Interviewer: What is the target, and where is the site?

Designer: It is a putative PepSY-like domain protein from Echinicola pacifica. Our nanobody sits against a largely acidic face of strands and neighbouring loops.

Interviewer: The target sequence is: MALGFSSLTSCDIEEVLTDSEIPAEIKSFITMHFPDHDILHAVKDKEGITKAYDIILEDNIQLEFNKNLEIISIDAMHKLPNEVVPENIRAYIAANFAGHTITEWEIEAGIQQIELENGIEIDFTLEGEFIKIKY

The starting nanobody is: QVQLVESGGGSVQAGGSLRLSCAASGVTFSIYEIGWFRQAPGKQREFVAAIIPLGGDKYYADSVKGRFTITRDNAKNTMYLQMDSLKPEDTAVYYCNAKSPRIGGRRQKYWGQGTQVTVSS

Computed backbone of the complex, before any changes:
């Protein structure tokens, strides 16, 4: 809450959105994948076309969408729903980190990055091929 | 630039208490998600506790709930972990962790160097 409300700082002007101002595509994503979680805070970022919306849900679920209303980042305190993480990444984790869960997923700088519940980070190509582990 | 420094670790008998501190420079804890992780010898690191910036909600691993309390002192830019009713299974190196707000898509994540906690039976 504090950071989002203080986003009227130097480089970026962020607009706090009312419920009616949140794009329908974002609301549909939330209803589909996080149906038991209300939206607590929504901000539109005027920065470039690649990063446009920051959404905070109950239980500290944080979502980011690009200007095309595509999901590009999901951060939670618990296991992410299977359908929001690509299958080949989930298969890699099941095979190599059995018993661990994915709590974060994002696309950044041409790669997919995930984090496990224990803080281990793993990079994949956009095609889902393993790159490296960052402990 | 960014430094997270843990202190307060040590040895204690089972049933005892310890308070860990994490002092930060280069980050502002009031706007970061901050927390504690621990790693016992030969095991993977595990989550212990966290405070999120929105609303200040606190999260605990099931194994420590009711025994550990995470707190934050924004004026001192310091986070604490009060550990009560300690058990031998709490023996580990405890790490302070801080995650920046999401700005521009990249979330900065910082780790301290760790402080040893040893609980003898």
């Amino acid at each position: 809450m504090a950071l989002g409300f203080s986003s009227l700082t130097s480089c970026d002007i962020e607009e706090v959105l009312t419920d009616s101002e949140i794009p329908a595509e974002i609301k549909s994503f939330i209803t589909m994948h996080f149906p038991d979680h209300d939206i607590l805070h929504a901000v539109k970022d005027k920065e470039g076309i690649t990063k446009a919306y920051d959404i905070i849900l109950e239980d500290n679920i944080q979502l980011e969408f690009n200007k095309n209303l595509e999901i590009i980042s999901i951060d939670a305190m618990h296991k992410l729903p299977n359908e929001v993480v690509p299958e080949n990444i989930r298969a890699y984790i099941a095979a190599n980190f059995a018993g661990h869960t994915i709590t974060e997923w994002e696309i950044e700088a041409g790669i997919q990055q995930i984090e496990l519940e224990n803080g281990i980070e793993i990079d994949f190509t956009l095609e889902g091929e393993f790159i490296k582990i960052k402990y | 630039q960014v430094q997270l420094v843990e202190s307060g670790g040590g040895s204690v008998q089972a049933g005892g208490s310890l308070r860990l501190s994490c002092a930060a420079s280069g980050v502002t804890f009031s706007i970061y998600e901050i927390g504690w992780f621990r790693q016992a010898p030969g095991k993977q690191r595990e989550f212990v506790a966290a405070i999120i910036p929105l609303g200040g909600d606190k999260y605990y691993a099931d194994s420590v709930k009711g025994r550990f309390t995470i707190t934050r002192d924004n004026a001192k830019n310091t986070m604490y972990l009060q550990m009560d009713s300690l058990k031998p299974e709490d023996t580990a190196v405890y790490y302070c962790n801080a995650k920046s707000p999401r700005i521009g898509g990249r979330r900065q994540k910082y780790w301290g160097q760790g402080t040893q906690v040893t609980v003898s039976s």

How are variants judged?

Designer: Structures and outcomes alike are computed, not measured. Each variant is compared with the baseline, the best design so far. Substitutions are always in the binder, and numbering is sequential along each chain.

Interviewer: What happens with Tyr59His in CDR2, plus Arg102Lys and Arg107Met in CDR3?

Designer: Predicted binding is much weaker, with no reliable placement. In the baseline, Tyr59 rests on target Met77, both arginines pair with target Asp75, and Arg102 also reaches target Ser73, Glu104 and Glu106. Disturbing that charge network probably hurts, though no substitution is isolated.

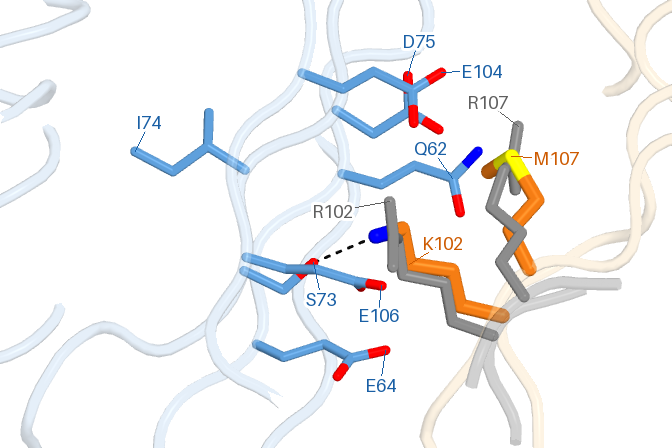
Arg102Lys and Arg107Met near target Asp75, Glu104 and Glu106, with old side chains gray, new ones orange and target residues blue. Here and below, any dashes link polar atoms that lie close in one sampled model; the text follows the consensus of the predictions, so the two can differ.

Interviewer: And Gly104Ser in CDR3?

Designer: It is predicted to be tolerated, without benefit, so the baseline stays. Either residue only grazes target Lys51, although binder Arg102 gains a salt bridge to target Glu64.

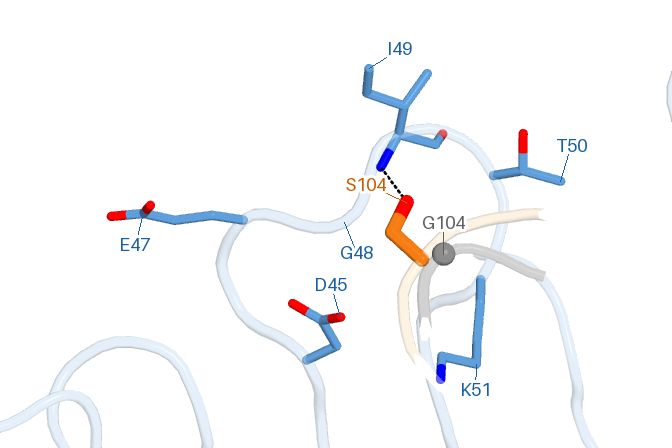
Gly104Ser near target Asp45 and Lys51.

Interviewer: What about Tyr59Met with Arg102Tyr?

Designer: The pair comes out far behind in the prediction, without a dependable pose. Tyrosine cannot replace arginine's salt bridges, a plausible cause, but the ring against target Met77 disappears too.

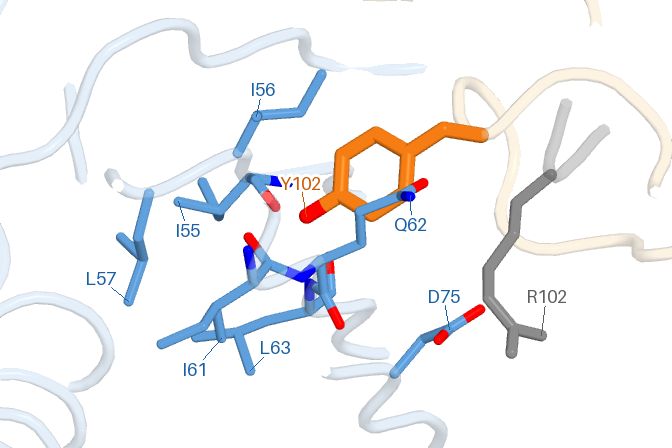
Arg102Tyr, overlaid on the earlier pose, near target Ile56, Gln62 and Asp75.

Interviewer: Lys99Trp, in CDR3?

Designer: It is predicted to be severely damaging. Lys99 forms salt bridges with target Glu104 and Glu115. A bulky, neutral ring presumably suits those acids poorly, and no convincing complex emerges.

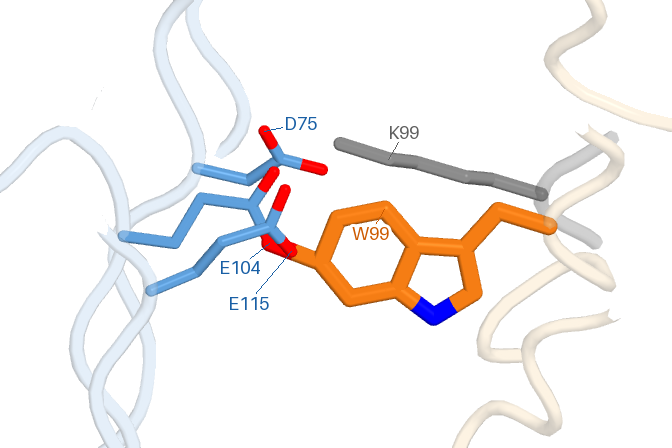
Lys99Trp near target Asp75, Glu104 and Glu115.

Interviewer: How about Glu33Arg in CDR1 with Gly55Asn in CDR2?

Designer: This greatly outperforms in silico and becomes the baseline. Glu33 hardly reaches the target, whereas Arg33 pairs with target Asp75 and lies against Met77. Asn55 hydrogen-bonds to target Asn60, where glycine has no lasting contact. Reversing the charge beside an acidic surface makes sense, but the substitutions share the credit.

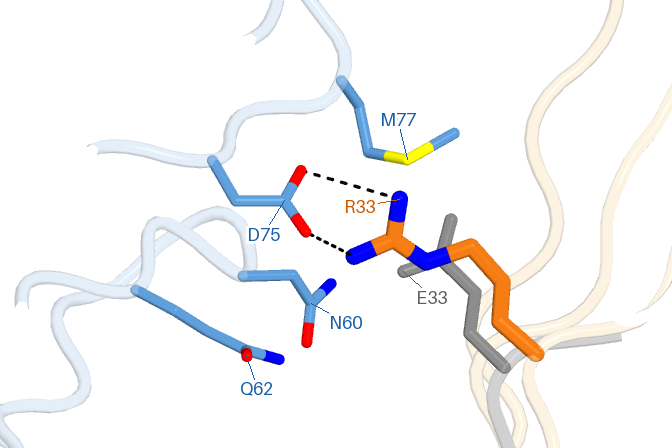
Glu33Arg near target Asn60, Asp75 and Met77.

Interviewer: What of Asn55Gly, with Ile103Thr and Gly104Ser in CDR3?

Designer: Predicted binding is weaker. Glycine gives up the hydrogen bond to target Asn60. That may matter, since binder positions 103 and 104 make only marginal contacts, but the effects cannot be separated.

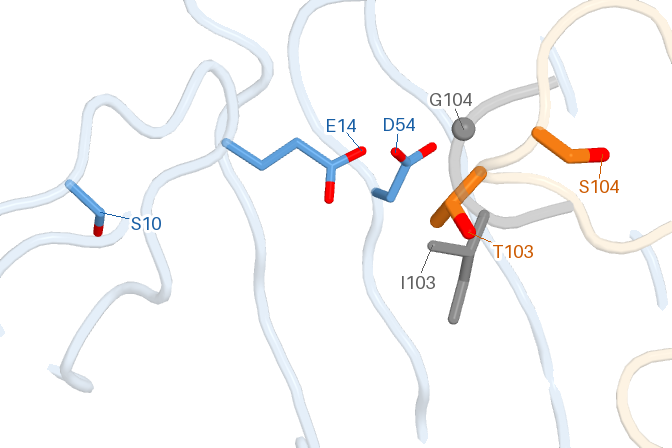
Ile103Thr and Gly104Ser near target Ser10, Glu14 and Asp54.

Interviewer: And Lys99Gln?

Designer: It underperforms badly in silico, with no trustworthy pose. Glutamine is polar and flexible but cannot keep the salt bridge to target Glu115. Together with tryptophan, it suggests that this position needs positive charge.

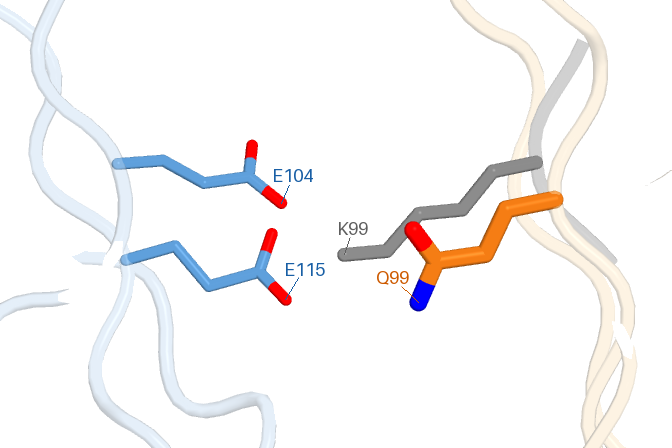
Lys99Gln near target Glu104 and Glu115.

Interviewer: Ile31Phe, Leu54Asp and Ile103Thr, one in each CDR?

Designer: Predicted binding falls sharply. Leu54 lies against target Leu3 and Gly4, while aspartate merely brushes target Asn60. Binder position 31 stays uninvolved and 103 marginal. Trading hydrophobic contact for negative charge may contribute.

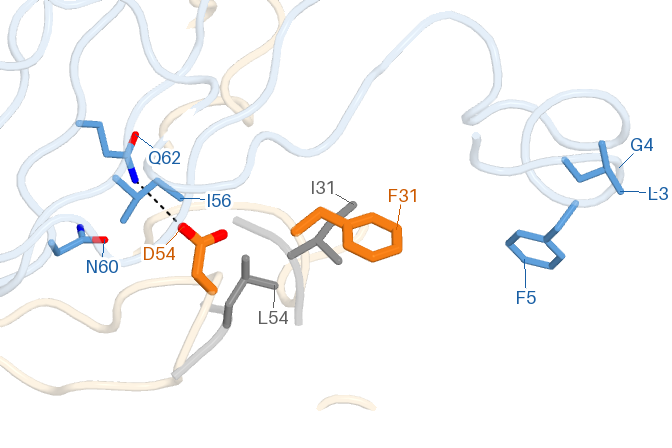
Leu54Asp and Ile31Phe with target Leu3, Gly4 and Asn60.

Interviewer: What does Phe29Ser do in CDR1?

Designer: It comes out ahead in the prediction and is carried forward. Neither residue steadily contacts the target, so the benefit looks indirect. The pose shifts, and binder Tyr32 settles against target Gln62 and Asp75, hydrogen-bonding to the latter, while binder Asn55 and Asp57 release target Asn60.

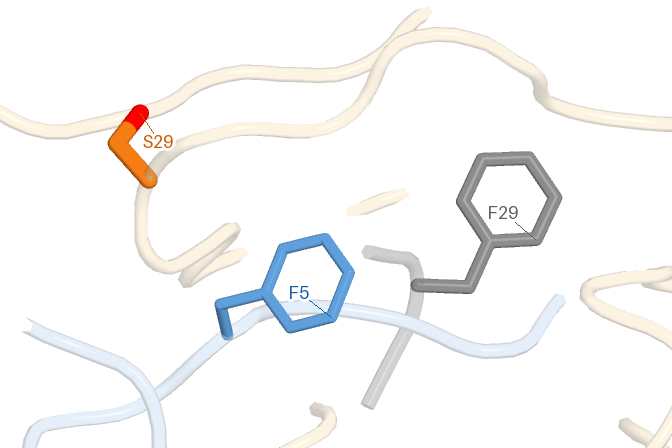
Phe29Ser with target Phe5, the old binder overlaid on the new pose.

Interviewer: And Tyr32Phe, in the same loop?

Designer: It underperforms in silico. The ring still meets target Gln62 in a shifted pose, but without the hydroxyl it cannot hydrogen-bond to target Asp75, which probably explains the loss.

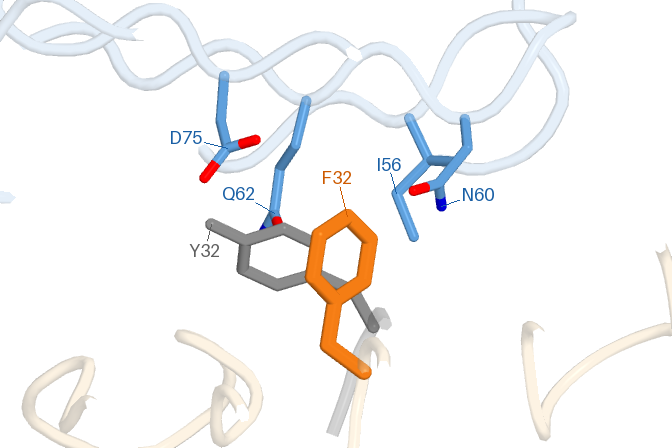
Tyr32Phe near target Asn60, Gln62 and Asp75.

Interviewer: What about Ile34Met in CDR1, with Arg107Ala and Lys109Asn in CDR3?

Designer: The combination is predicted to be advantageous and becomes the baseline. Ala107 abandons salt bridges to target Glu64, Glu104 and Glu106. Asn109 replaces lysine's salt bridges with hydrogen bonds to target Glu115 and Glu121, and position 34 has no stable contact either way. As the pose moves, binder Arg33 picks up target Glu104. The contacts do not clearly explain the gain, but some positive charges appear dispensable.

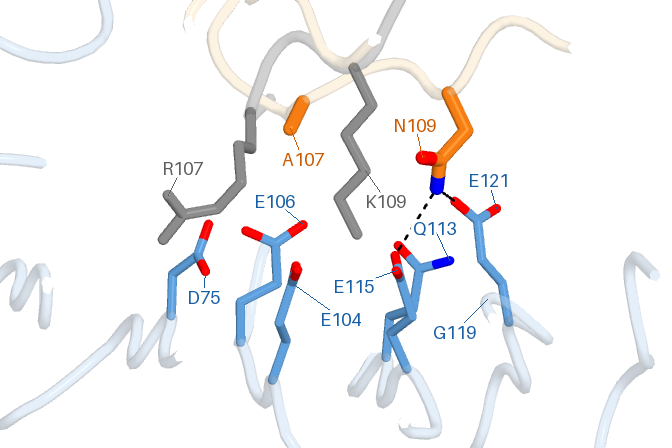
Arg107Ala and Lys109Asn near target Glu104, Glu106, Glu115 and Glu121.

Interviewer: Ile52Ala, in CDR2?

Designer: Predicted binding is stronger, so alanine is kept. Both side chains touch target Asn60, but the smaller one may let the loops reseat. Binder Tyr32 gains hydrogen bonds to target Asn60 and Gln62, while binder Arg33 loses target Glu104.

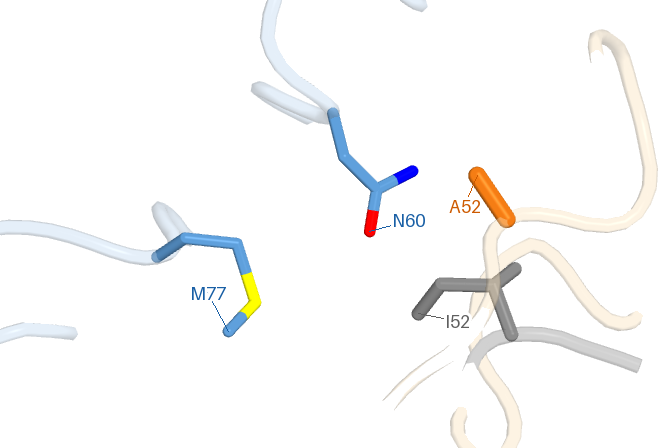
Ile52Ala near target Asn60 and Met77.

Interviewer: How does Tyr32Gln fare?

Designer: It falls far behind in the prediction. Tyrosine engages target Asn60, Gln62 and Asp75, whereas glutamine holds none of them and the pose changes. Hydrogen-bonding ability without the ring seems insufficient.

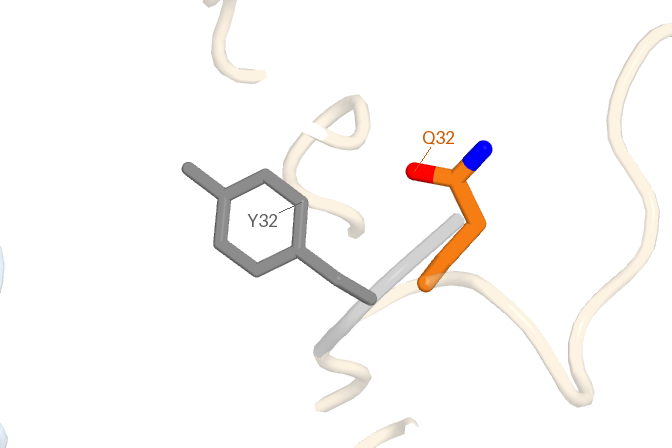
Tyr32Gln, the old binder overlaid on the new pose, with no target residue close enough to draw.

Interviewer: And Tyr32Asn with Ile103Gly and Gly104Asp?

Designer: Together they are predicted to be very damaging. The tyrosine contacts vanish, as does the packing that Ile103 now makes with target Asp45, Lys51, Tyr53 and Asp54. Asp104 finds no partner. Any of these could contribute.

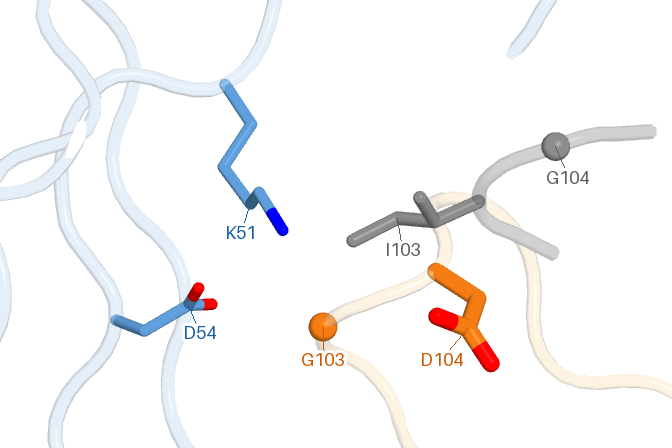
Ile103Gly and Gly104Asp near target Lys51 and Asp54, the old binder overlaid on the new pose.

Interviewer: What about Tyr32Leu, with Lys99Tyr and Arg106Lys in CDR3?

Designer: Predicted binding is far weaker, and the placement is uncertain. Leucine lacks tyrosine's hydroxyl, and Tyr99 cannot reproduce lysine's salt bridges to target Asp75, Glu104 and Glu115. Position 106, paired with target Glu14 in the baseline, keeps its charge, so it seems a less likely cause.

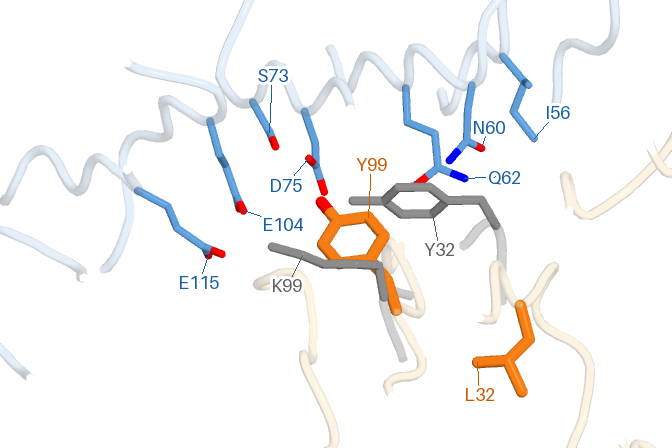
Lys99Tyr and Tyr32Leu near target Gln62, Asp75, Glu104 and Glu115.

Interviewer: Tyr32Asp, with Gln108Asp in CDR3?

Designer: This variant underperforms heavily in silico. The tyrosine contacts and Gln108's hydrogen bond to target Glu104 are lost, and neither aspartate engages in the shifted pose. Repulsion from the target's acids is a reasonable inference.

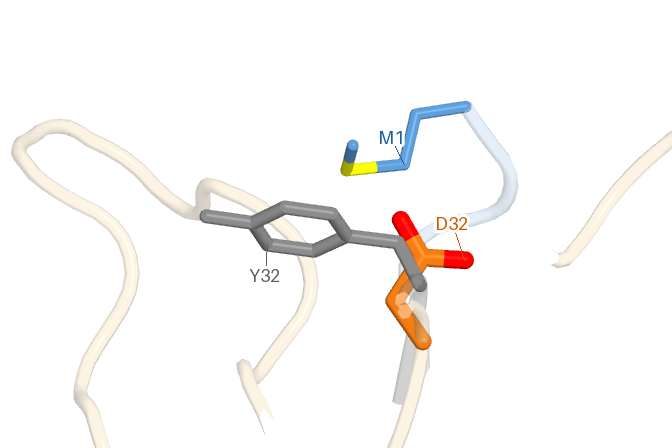
Tyr32Asp with target Met1, the old binder overlaid on the new pose.

Interviewer: And Asn55Asp?

Designer: It comes out far behind in the prediction. Asparagine only skims target Leu40, and aspartate target Asn60, so local contacts explain little. The added charge may drive the accompanying shift, which costs binder Tyr32 its hydrogen bonds to target Asn60 and Gln62.

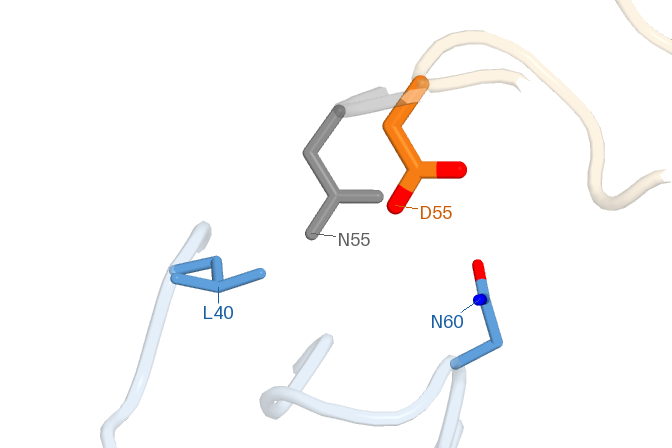
Asn55Asp near target Leu40 and Asn60.

Interviewer: Which design is best overall?

Designer: The one carrying Phe29Ser, Glu33Arg, Ile34Met, Ile52Ala, Gly55Asn, Arg107Ala and Lys109Asn. Its predicted binding is much stronger than the starting design's, with a confidently modelled interface.

Its sequence is: QVQLVESGGGSVQAGGSLRLSCAASGVTSSIYRMGWFRQAPGKQREFVAAIAPLNGDKYYADSVKGRFTITRDNAKNTMYLQMDSLKPEDTAVYYCNAKSPRIGGRAQNYWGQGTQVTVSS

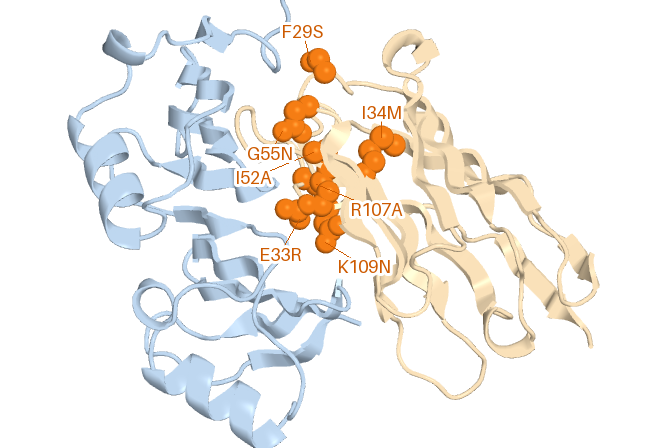
The final complex, with the target pale blue, the binder pale orange and side chains that differ from the start as orange spheres.

Interviewer: So what does this target want from a binder?

Designer: The predictions favor well-placed positive charge: Lys99 against target Asp75, Glu104 and Glu115, Arg33 against target Asp75, and Arg102 against target Glu106 and Glu108. Of these, only Lys99 is tested alone. At binder position 32 they favor tyrosine, apparently for both ring and hydroxyl.

Around that core, binder Phe47 and Tyr59 cover target Met77, while binder Leu54 and Ile103 add hydrophobic packing, and the amides at 108 and 109 hydrogen-bond to target glutamates. Small residues are preferred at binder positions 29 and 52.

The predictions argue against neutralizing Lys99, replacing Tyr32, or adding acids to the binding loops, most clearly at position 55.